Engineer: How does a small protein grip exposed β-strands, where backbone groups need hydrogen-bond partners and greasy side chains lie among charged ones? That is the problem on this target, the C-terminal concanavalin A-like domain of a Dothideomycetes β-xylosidase-type protein.

The target sequence: MSYHWEALAQHQALVPSDLTKKFSITAPPGCDIWRPSSERNVFDAPAIITKIKASSFQSIEVTVSARWKTLYDQGGILLVFPGGLDIKPGDSRSWIKAGIENEQGTAKLGVVGTHKFSDWSLSPTLDDSGKTTIKFVRKGTVLWVYTVHDGKDIGLREVTWAFLEGRGDDAEIWVGVYAAKPTPDSDNADGKLVVNFEDLKLNTSS

The starting 78-residue minibinder: NEIEVKFVEIKKNDDGKWVIKIELEDDDGDEFEVNIVNDSNKDIVLYAKFGDLRVRAKVDFSDPDKPKLTATELGPDQ

Predicted structure:
């Protein structure tokens, strides 16, 4: 299956010619994807996505790693239900992101759902490698978020709103990978985060 | 926007998986449901953040047949 991959947001990632090989996204300091209220909306982190019909989406899976250093260093999968490309207060665009996020000095498995406003869950990683496989799977009207460990899908989140109210039909969605570095490094405020991706698999139906 | 936690519960879903359910409501009366799944037998940290409200709770899985919900803090968004 051939997909058109493109850079999203202001901090445009370099799009590799072959996303089935290892590649990376470099996140500058101060970028994020986060909407905790009507007055706080950030959607400027670098991402590489493809635009598909919601009805065709089945699953996406990728292995993510980095040298996680500073609070909120992160990377993983992003799925967006676009309402437009403007990212301003009051933007009602819904999205889900999940992956590794550095919090309280250690890498965690993070999931953020944003129907109206962002919600955030963290759990411990299943090993100390700084590397995990993240997988989104559509099951009917629900999006399931997993980490994959020792060949098993380990559930992290059941996103019950995801494909309701027309979001599961002919509507366009954006799906891919992202990296973000919301907090500058304490020893180098201009330091960037390099997030590595491998084994990206997107499954769709016609 | 004022966000209210209506309740937090731990239950098994139809697939036999433990789900931590957080129900929230905003000033407009819109209801939100966050379903966090724990298959790992590890403790997890739950956040729900809307506006200035943060709920942080720990689910203790030391007995996997009797998980316990402990609310560890409620405070401003960092």
């Amino acid at each position: 299956m051939s997909y058109h991959w493109e850079a999203l947001a202001q901090h445009q990632a370099l799009v590799p010619s072959d996303l089935t090989k290892k590649f990376s996204i470099t996140a500058p300091p101060g970028c994020d994807i986060w909407r905790p209220s009507s007055e706080r909306n950030v959607f400027d982190a670098p991402a590489i996505i493809t635009k598909i019909k919601a009805s065709s989406f089945q699953s996406i899976e990728v292995t993510v790693s980095a040298r996680w250093k500073t609070l909120y260093d992160q990377g993983g999968i992003l799925l967006v239900f676009p309402g437009g490309l403007d990212i301003k207060p009051g933007d009602s665009r819904s999205w889900i992101k999940a992956g590794i996020e550095n919090e309280q000095g250690t890498a965690k498995l993070g999931v953020v759902g944003t129907h109206k406003f962002s919600d955030w869950s963290l759990s411990p990683t299943l090993d100390d490698s700084g590397k995990t496989t993240i997988k989104f799977v559509r099951k009917g009207t629900v999006l399931w978020v997993y980490t994959v460990h020792d060949g098993k899908d380990i559930g992290l989140r059941e996103v019950t709103w995801a494909f309701l109210e027309g979001r599961g039909d002919d509507a366009e969605i954006w799906v891919g990978v992202y990296a973000a570095k919301p907090t500058p490094d304490s020893d180098n405020a201009d330091g960037k985060l390099v997030v590595n991706f491998e084994d990206l698999k997107l499954n769709t139906s016609s | 926007n004022e966000i209210e936690v209506k309740f937090v519960e731990i239950k098994k879903n139809d697939d036999g998986k433990w789900v931590i359910k957080i129900e929230l409501e905003d000033d407009d009366g819109d209801e939100f449901e966050v379903n966090i799944v724990n298959d790992s037998n590890k403790d997890i940290v739950l956040y729900a953040k809307f506006g200035d409200l943060r709920v942080r709770a720990k689910v203790d899985f030391s007995d996997p047949d009797k998980p316990k919900l402990t609310a560890t803090e409620l405070g401003p968004d960092q």

Analyst: All structures and outcomes here are computed predictions, and experiments might disagree. The binder's third strand starts out paired with a target strand, its Asn35 and Val37 making backbone hydrogen bonds to the target's Glu158 and Leu156.

Engineer: The first trial is Lys42→Tyr, at a binder loop position with no steady target contact. What happens?

Analyst: It ranks far worse, and no reliable binding pose emerges. The contacts don't explain why.

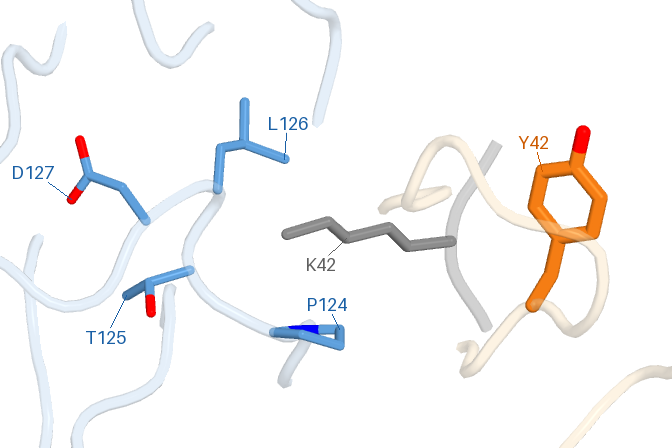
Lys42→Tyr overlaid on the earlier pose near the target's Pro124 and Leu126, with the old side chain gray, the new one orange and target residues blue. Each close-up shows one of several predicted models, with close polar atoms joined by dashes; the discussion ignores those that don't recur across predictions.

Engineer: What about Asn13→Asp, Asn35→Asp and Lys49→Asn together? Asn13 grazes the target's Trp144 and Glu158, Asn35 pairs with Glu158, and Lys49 rests on the target's Trp34 and Trp120.

Analyst: The combination is predicted to be very damaging, leaving the placement uncertain. New acids may repel Glu158, and asparagine lacks lysine's reach across the tryptophans, but these effects can't be separated.

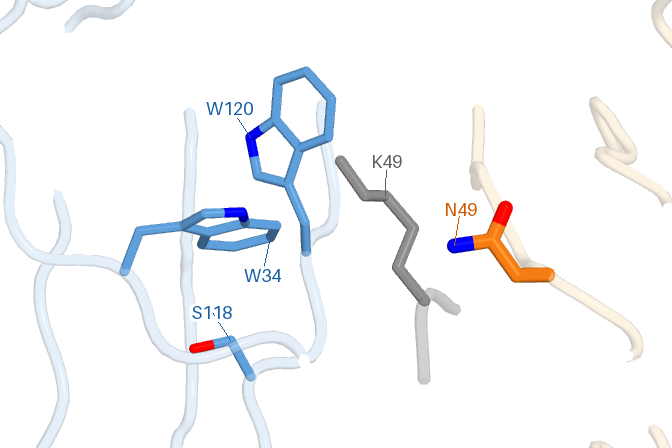
Lys49→Asn overlaid near the target's Trp34 and Trp120.

Engineer: Next, Asn35→Asp comes with Ile44→Lys and Arg56→Glu. Of these, only Asn35 steadily touches the target, at Glu158.

Analyst: This design is far inferior by the score and has no dependable pose. Repulsion from Glu158 is again plausible, though unproven.

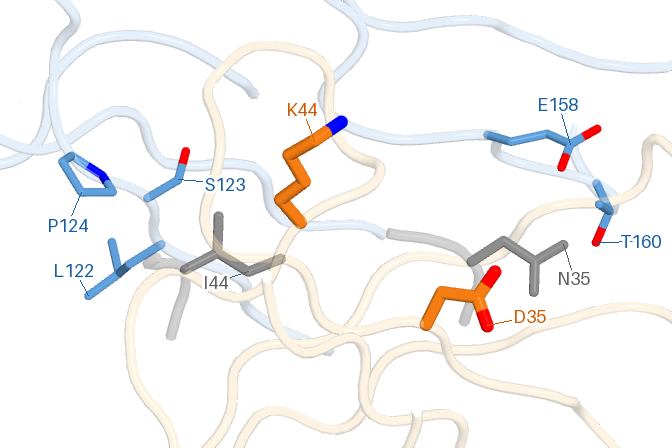
Asn35→Asp and Ile44→Lys overlaid near the target's Pro124, Glu158 and Thr160.

Engineer: And Lys42→Phe with Arg56→His, where neither original residue holds a target contact?

Analyst: The pair underperforms badly in silico, with no convincing complex. Removing positive charge might matter, but the contacts offer no explanation.

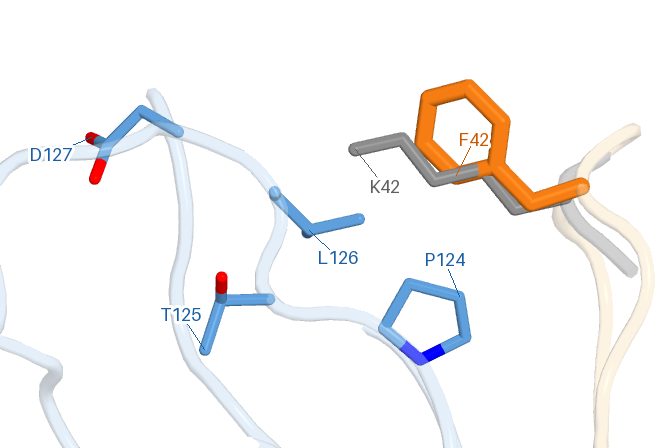
Lys42→Phe overlaid near the target's Pro124 and Leu126.

Engineer: Asp26 forms a salt bridge with the target's Lys116, while Asn38 has no steady partner. How do Asp26→Leu and Asn38→Glu fare?

Analyst: They rank far worse, and the docking becomes uncertain. Leucine cannot make that salt bridge, a possible cause, although Glu38 may contribute.

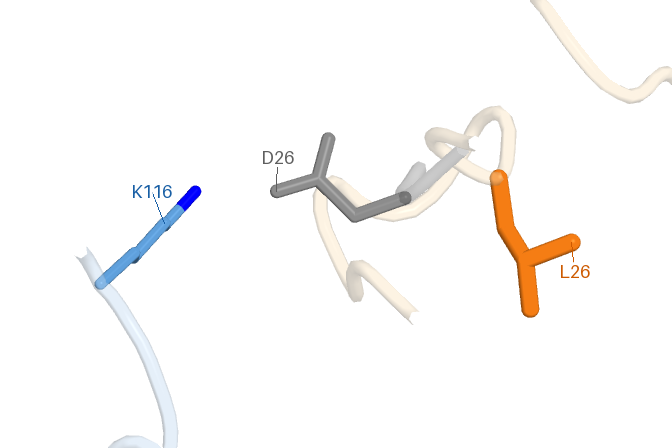
Asp26→Leu overlaid near the target's Lys116.

Engineer: Now Asn35→Asp, at the pairing with the target's Glu158, joins Phe50→Leu. Phe50 lies against the target's Phe117 and Asp119.

Analyst: The expectation is a much weaker binder, without a trustworthy pose. Losing aromatic packing could hurt. Asp35 also recurs in these setbacks, though never alone.

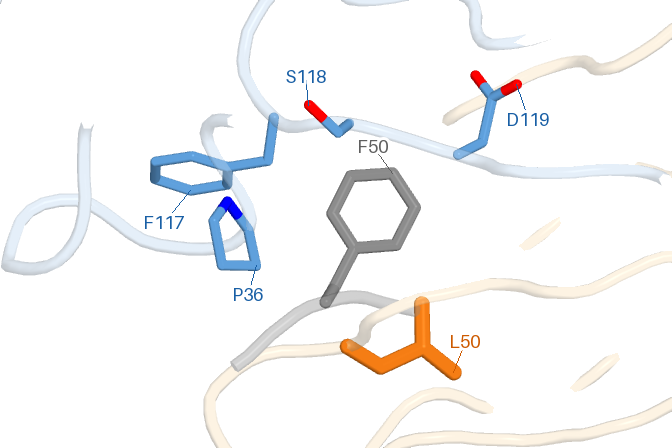
Phe50→Leu overlaid near the target's Phe117 and Asp119.

Engineer: What does Lys42→Ser do by itself, at that loop position without a steady contact?

Analyst: It too ranks far worse, with no settled pose. Since small and large replacements both fare poorly, I infer that lysine itself matters, perhaps through its charge or the loop's shape.

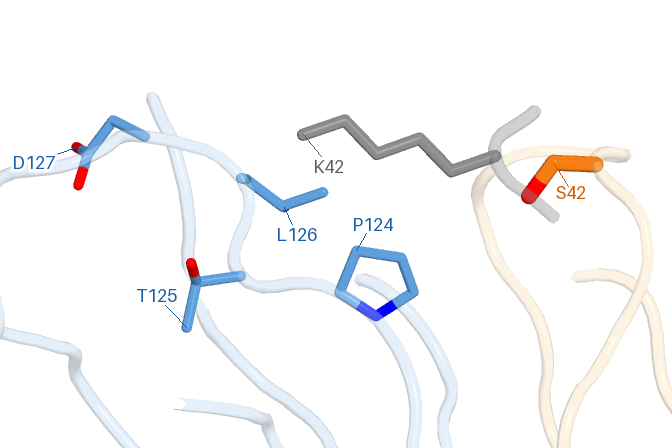
Lys42→Ser overlaid near the target's Pro124 and Leu126.

Engineer: Tyr47, on the binder's fourth strand, only brushes the target's Trp120, Ser121 and Leu122. What about Tyr47→His?

Analyst: It is predicted to be severely damaging, and no clear binding mode remains. The larger ring may support the strand or its fit, but such light contacts leave that uncertain.

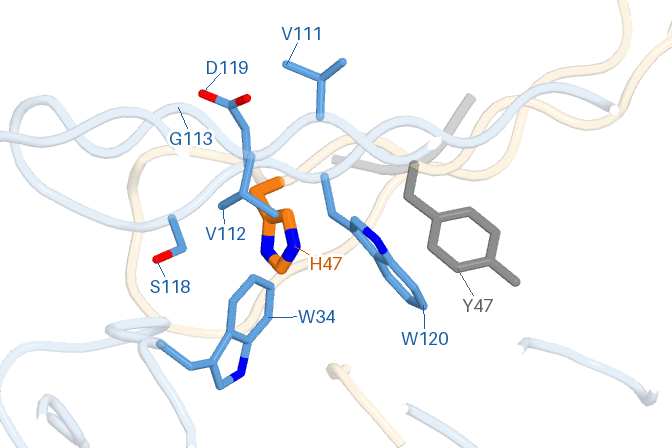
Tyr47→His overlaid near the target's Trp34, Asp119 and Trp120.

Engineer: Then Arg56→Glu alone, on the fifth strand, with no steady target partner?

Analyst: It ranks better and becomes the best design so far. Glu56 has no steady partner either, but the binder's Leu46 now meets the target's Ser123, so the benefit looks indirect. This also shifts suspicion in the third trial toward Asn35→Asp and Ile44→Lys.

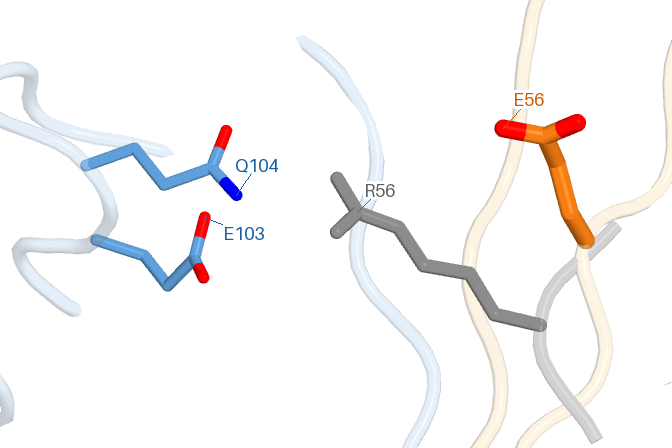
Arg56→Glu near the target's Glu103 and Gln104.

Engineer: Keeping Glu56, the next mutation is Asp39→Tyr. This loop aspartate touches the target's Ile154 and Gly155 and hydrogen-bonds to the Gly155 backbone.

Analyst: The variant is inferior by the score. Tyr39 reaches the target's Ser123, Leu126, Ile154 and Leu156 and hydrogen-bonds to the backbone of Pro124. However, the Gly155 bond goes, and the binder's Lys17 leaves the target's Trp144. Those losses may outweigh the new packing.

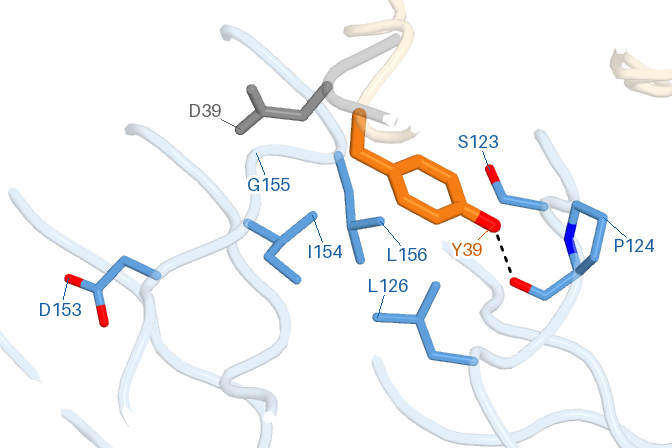
Asp39→Tyr among the target's Pro124, Leu126, Ile154 and Leu156.

Engineer: Phe32 leans on the target's Lys116. How does Phe32→Tyr compare?

Analyst: It is predicted to be tolerated, ranking about level, and isn't kept. Tyrosine leans on the same lysine, so the hydroxyl apparently adds little.

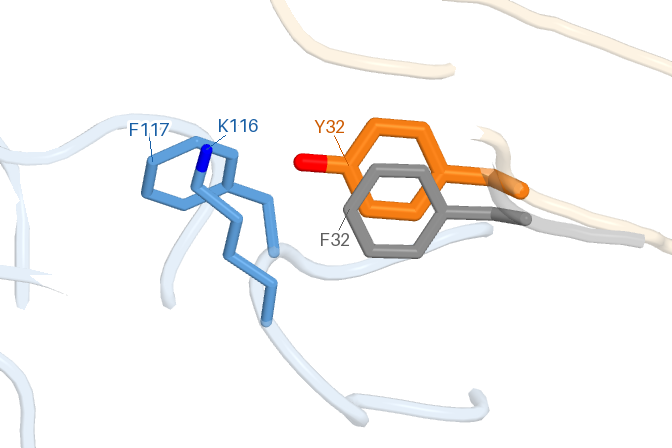
Phe32→Tyr near the target's Lys116 and Phe117.

Engineer: And Lys66→Glu, in a binder loop with no steady target contact?

Analyst: The ranking is essentially unchanged, so Lys66 stays. Glutamate finds no partner either, and the position is probably too remote for its charge to matter.

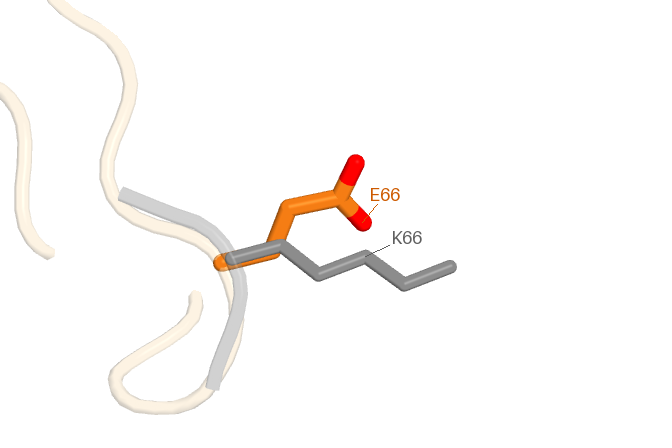
Lys66→Glu, with no target residue close enough to draw.

Engineer: What if Phe32→Tyr, against the target's Lys116, accompanies Asp39→Phe, at the contact with the target's Ile154 and Gly155?

Analyst: That underperforms in silico. Tyr32 keeps its contact, and Phe39 touches Ile154 and Gly155 without the hydrogen bond. The binder's Lys17 again leaves the target's Trp144. Since Tyr32 alone is neutral, Phe39 is the likelier cause.

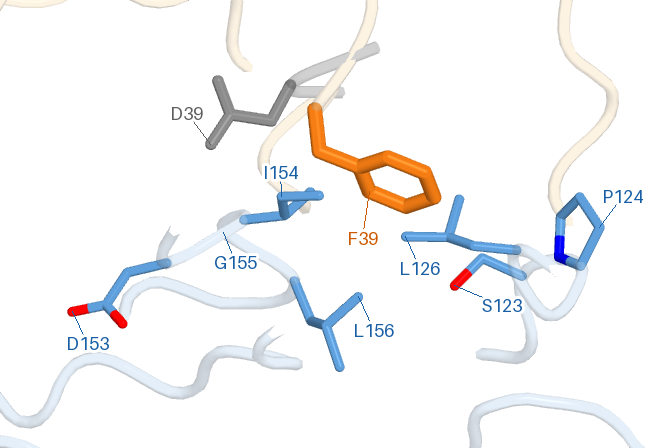
Asp39→Phe near the target's Ile154 and Gly155.

Engineer: Next come Ile3→Val, Lys17→Ser and Asp77→Pro. Ile3 skims the target's Pro36 and Phe117, Lys17 lies on its Trp144, and Asp77 grazes its Tyr72.

Analyst: The trio ranks far worse and yields no credible pose. Serine is probably too short to cover Trp144, though the other mutations could share the blame.

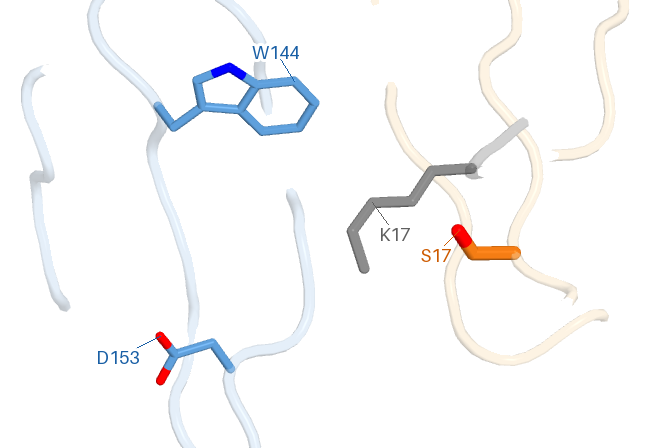
Lys17→Ser near the target's Trp144 and Asp153.

Engineer: How about Asp39→Phe alone, replacing the side chain that bonds to the target's Gly155 and touches Ile154?

Analyst: It is expected to be a weaker binder. The ring settles against the target's Ser123, Leu126, Ile154 and Leu156, yet the binder's Lys17 once more loses the target's Trp144. Asp39 may help hold that lysine in place.

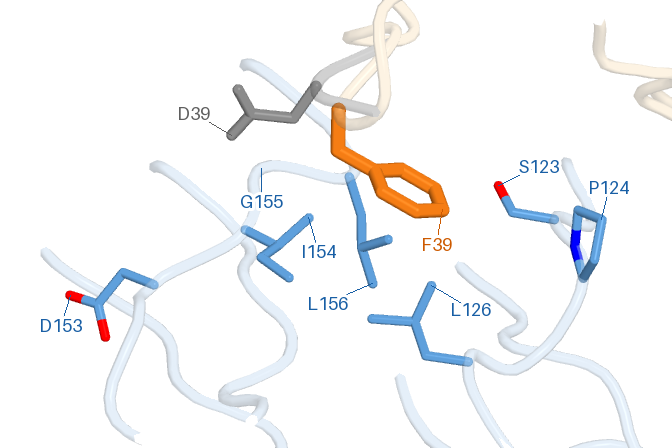
Asp39→Phe among the target's Ser123, Leu126, Ile154 and Leu156.

Engineer: Now Lys17→Leu, Asp39→Phe and Leu46→Tyr. On the target, Lys17 touches Trp144, Asp39 meets Ile154 and Gly155, and Leu46 touches Ser123.

Analyst: Together they outperform the best design so far in silico, and all are carried forward. Leu17 covers the target's Trp144, Phe39 contacts its Ser123, Pro124, Leu126, Ile154 and Leu156, and Tyr46 spans Ser123 and Pro124. Hydrophobic leucine may hold the tryptophan without help from an acid, letting the phenylalanine's packing pay off. Tyr46 could also contribute, so the credit belongs to the set.

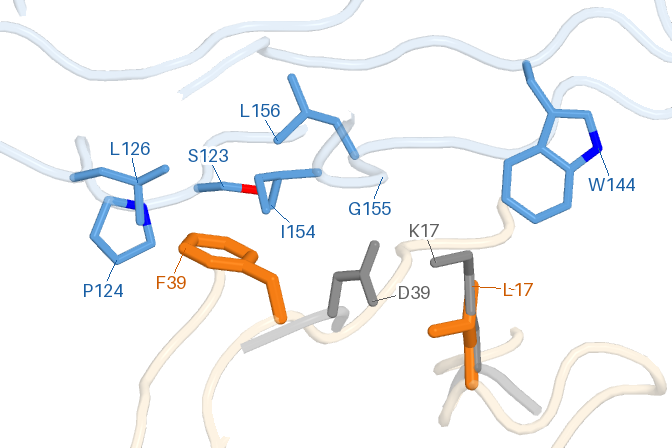
Asp39→Phe and Lys17→Leu near the target's Leu126, Trp144, Ile154 and Leu156.

Engineer: On that design, what do Arg54→Lys and Ala57→Leu do? Both sit on the fifth strand without steady target contacts.

Analyst: The pair is predicted to be strongly advantageous and is kept. Lys54 forms a salt bridge with the target's Glu103 and lies against its Trp120, while the binder's Tyr47 gains the target's Gln104. Lysine suits an acid beside an aromatic ring, offering both charge and a hydrocarbon stem. Leu57 has no steady target contact but might firm up the fold. Neither mutation is tested alone.

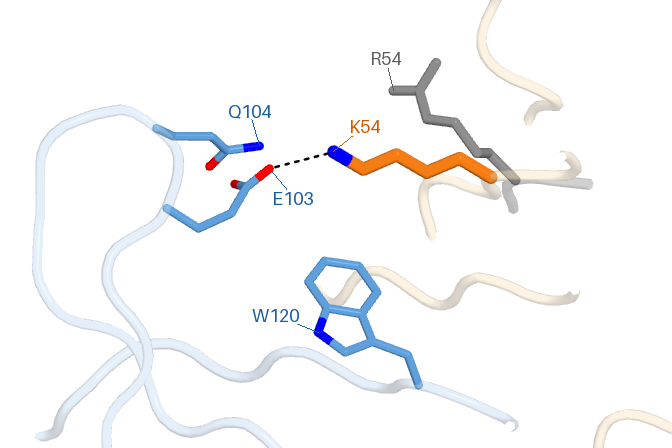
Arg54→Lys near the target's Glu103, Gln104 and Trp120.

Engineer: Which design comes out best overall?

Analyst: That last one, which ranks far better than the start and has a confidently predicted interface. It carries Lys17→Leu, Asp39→Phe, Leu46→Tyr, Arg54→Lys, Arg56→Glu and Ala57→Leu.

Its sequence: NEIEVKFVEIKKNDDGLWVIKIELEDDDGDEFEVNIVNFSNKDIVYYAKFGDLKVELKVDFSDPDKPKLTATELGPDQ

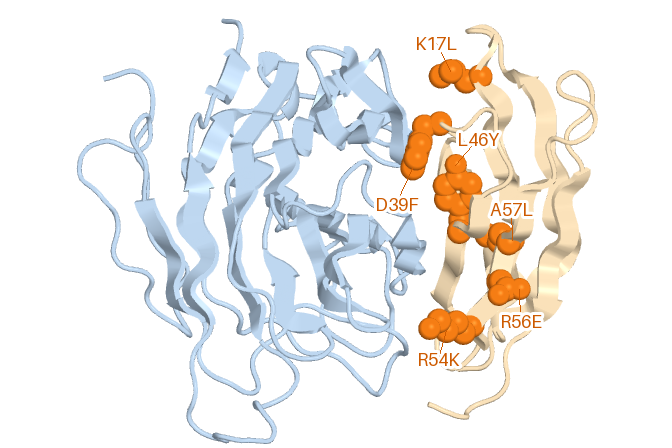
The final complex, with the target pale blue, the binder pale orange and the mutated side chains as orange spheres.

Engineer: So what does this target want from a binder?

Analyst: The predictions favor backbone pairing along two strands: the binder's Asn35 and Val37 with the target's Glu158 and Leu156, and its Tyr47 and Lys49 with the target's Leu122 and Trp120. They also favor hydrophobic cover, with binder Leu17 and Val37 on Trp144, and aromatic rings at binder positions 39 and 46 over the patch around the target's Pro124. Complementary charges complete the modelled interface: binder Asp26, Asp28 and Asp30 meet the target's Lys116, binder Asp52 meets Arg40, and binder Lys54 meets Glu103.

On the binder, they favor glutamate over arginine at 56 and argue against replacing Lys42, changing Tyr47 to histidine, or adding a ring at 39 without supporting mutations. With less certainty, because the evidence comes from combinations, they disfavor an acid at 35, removing the acid at 26, and shortening the side chains at 17, 49 and 50.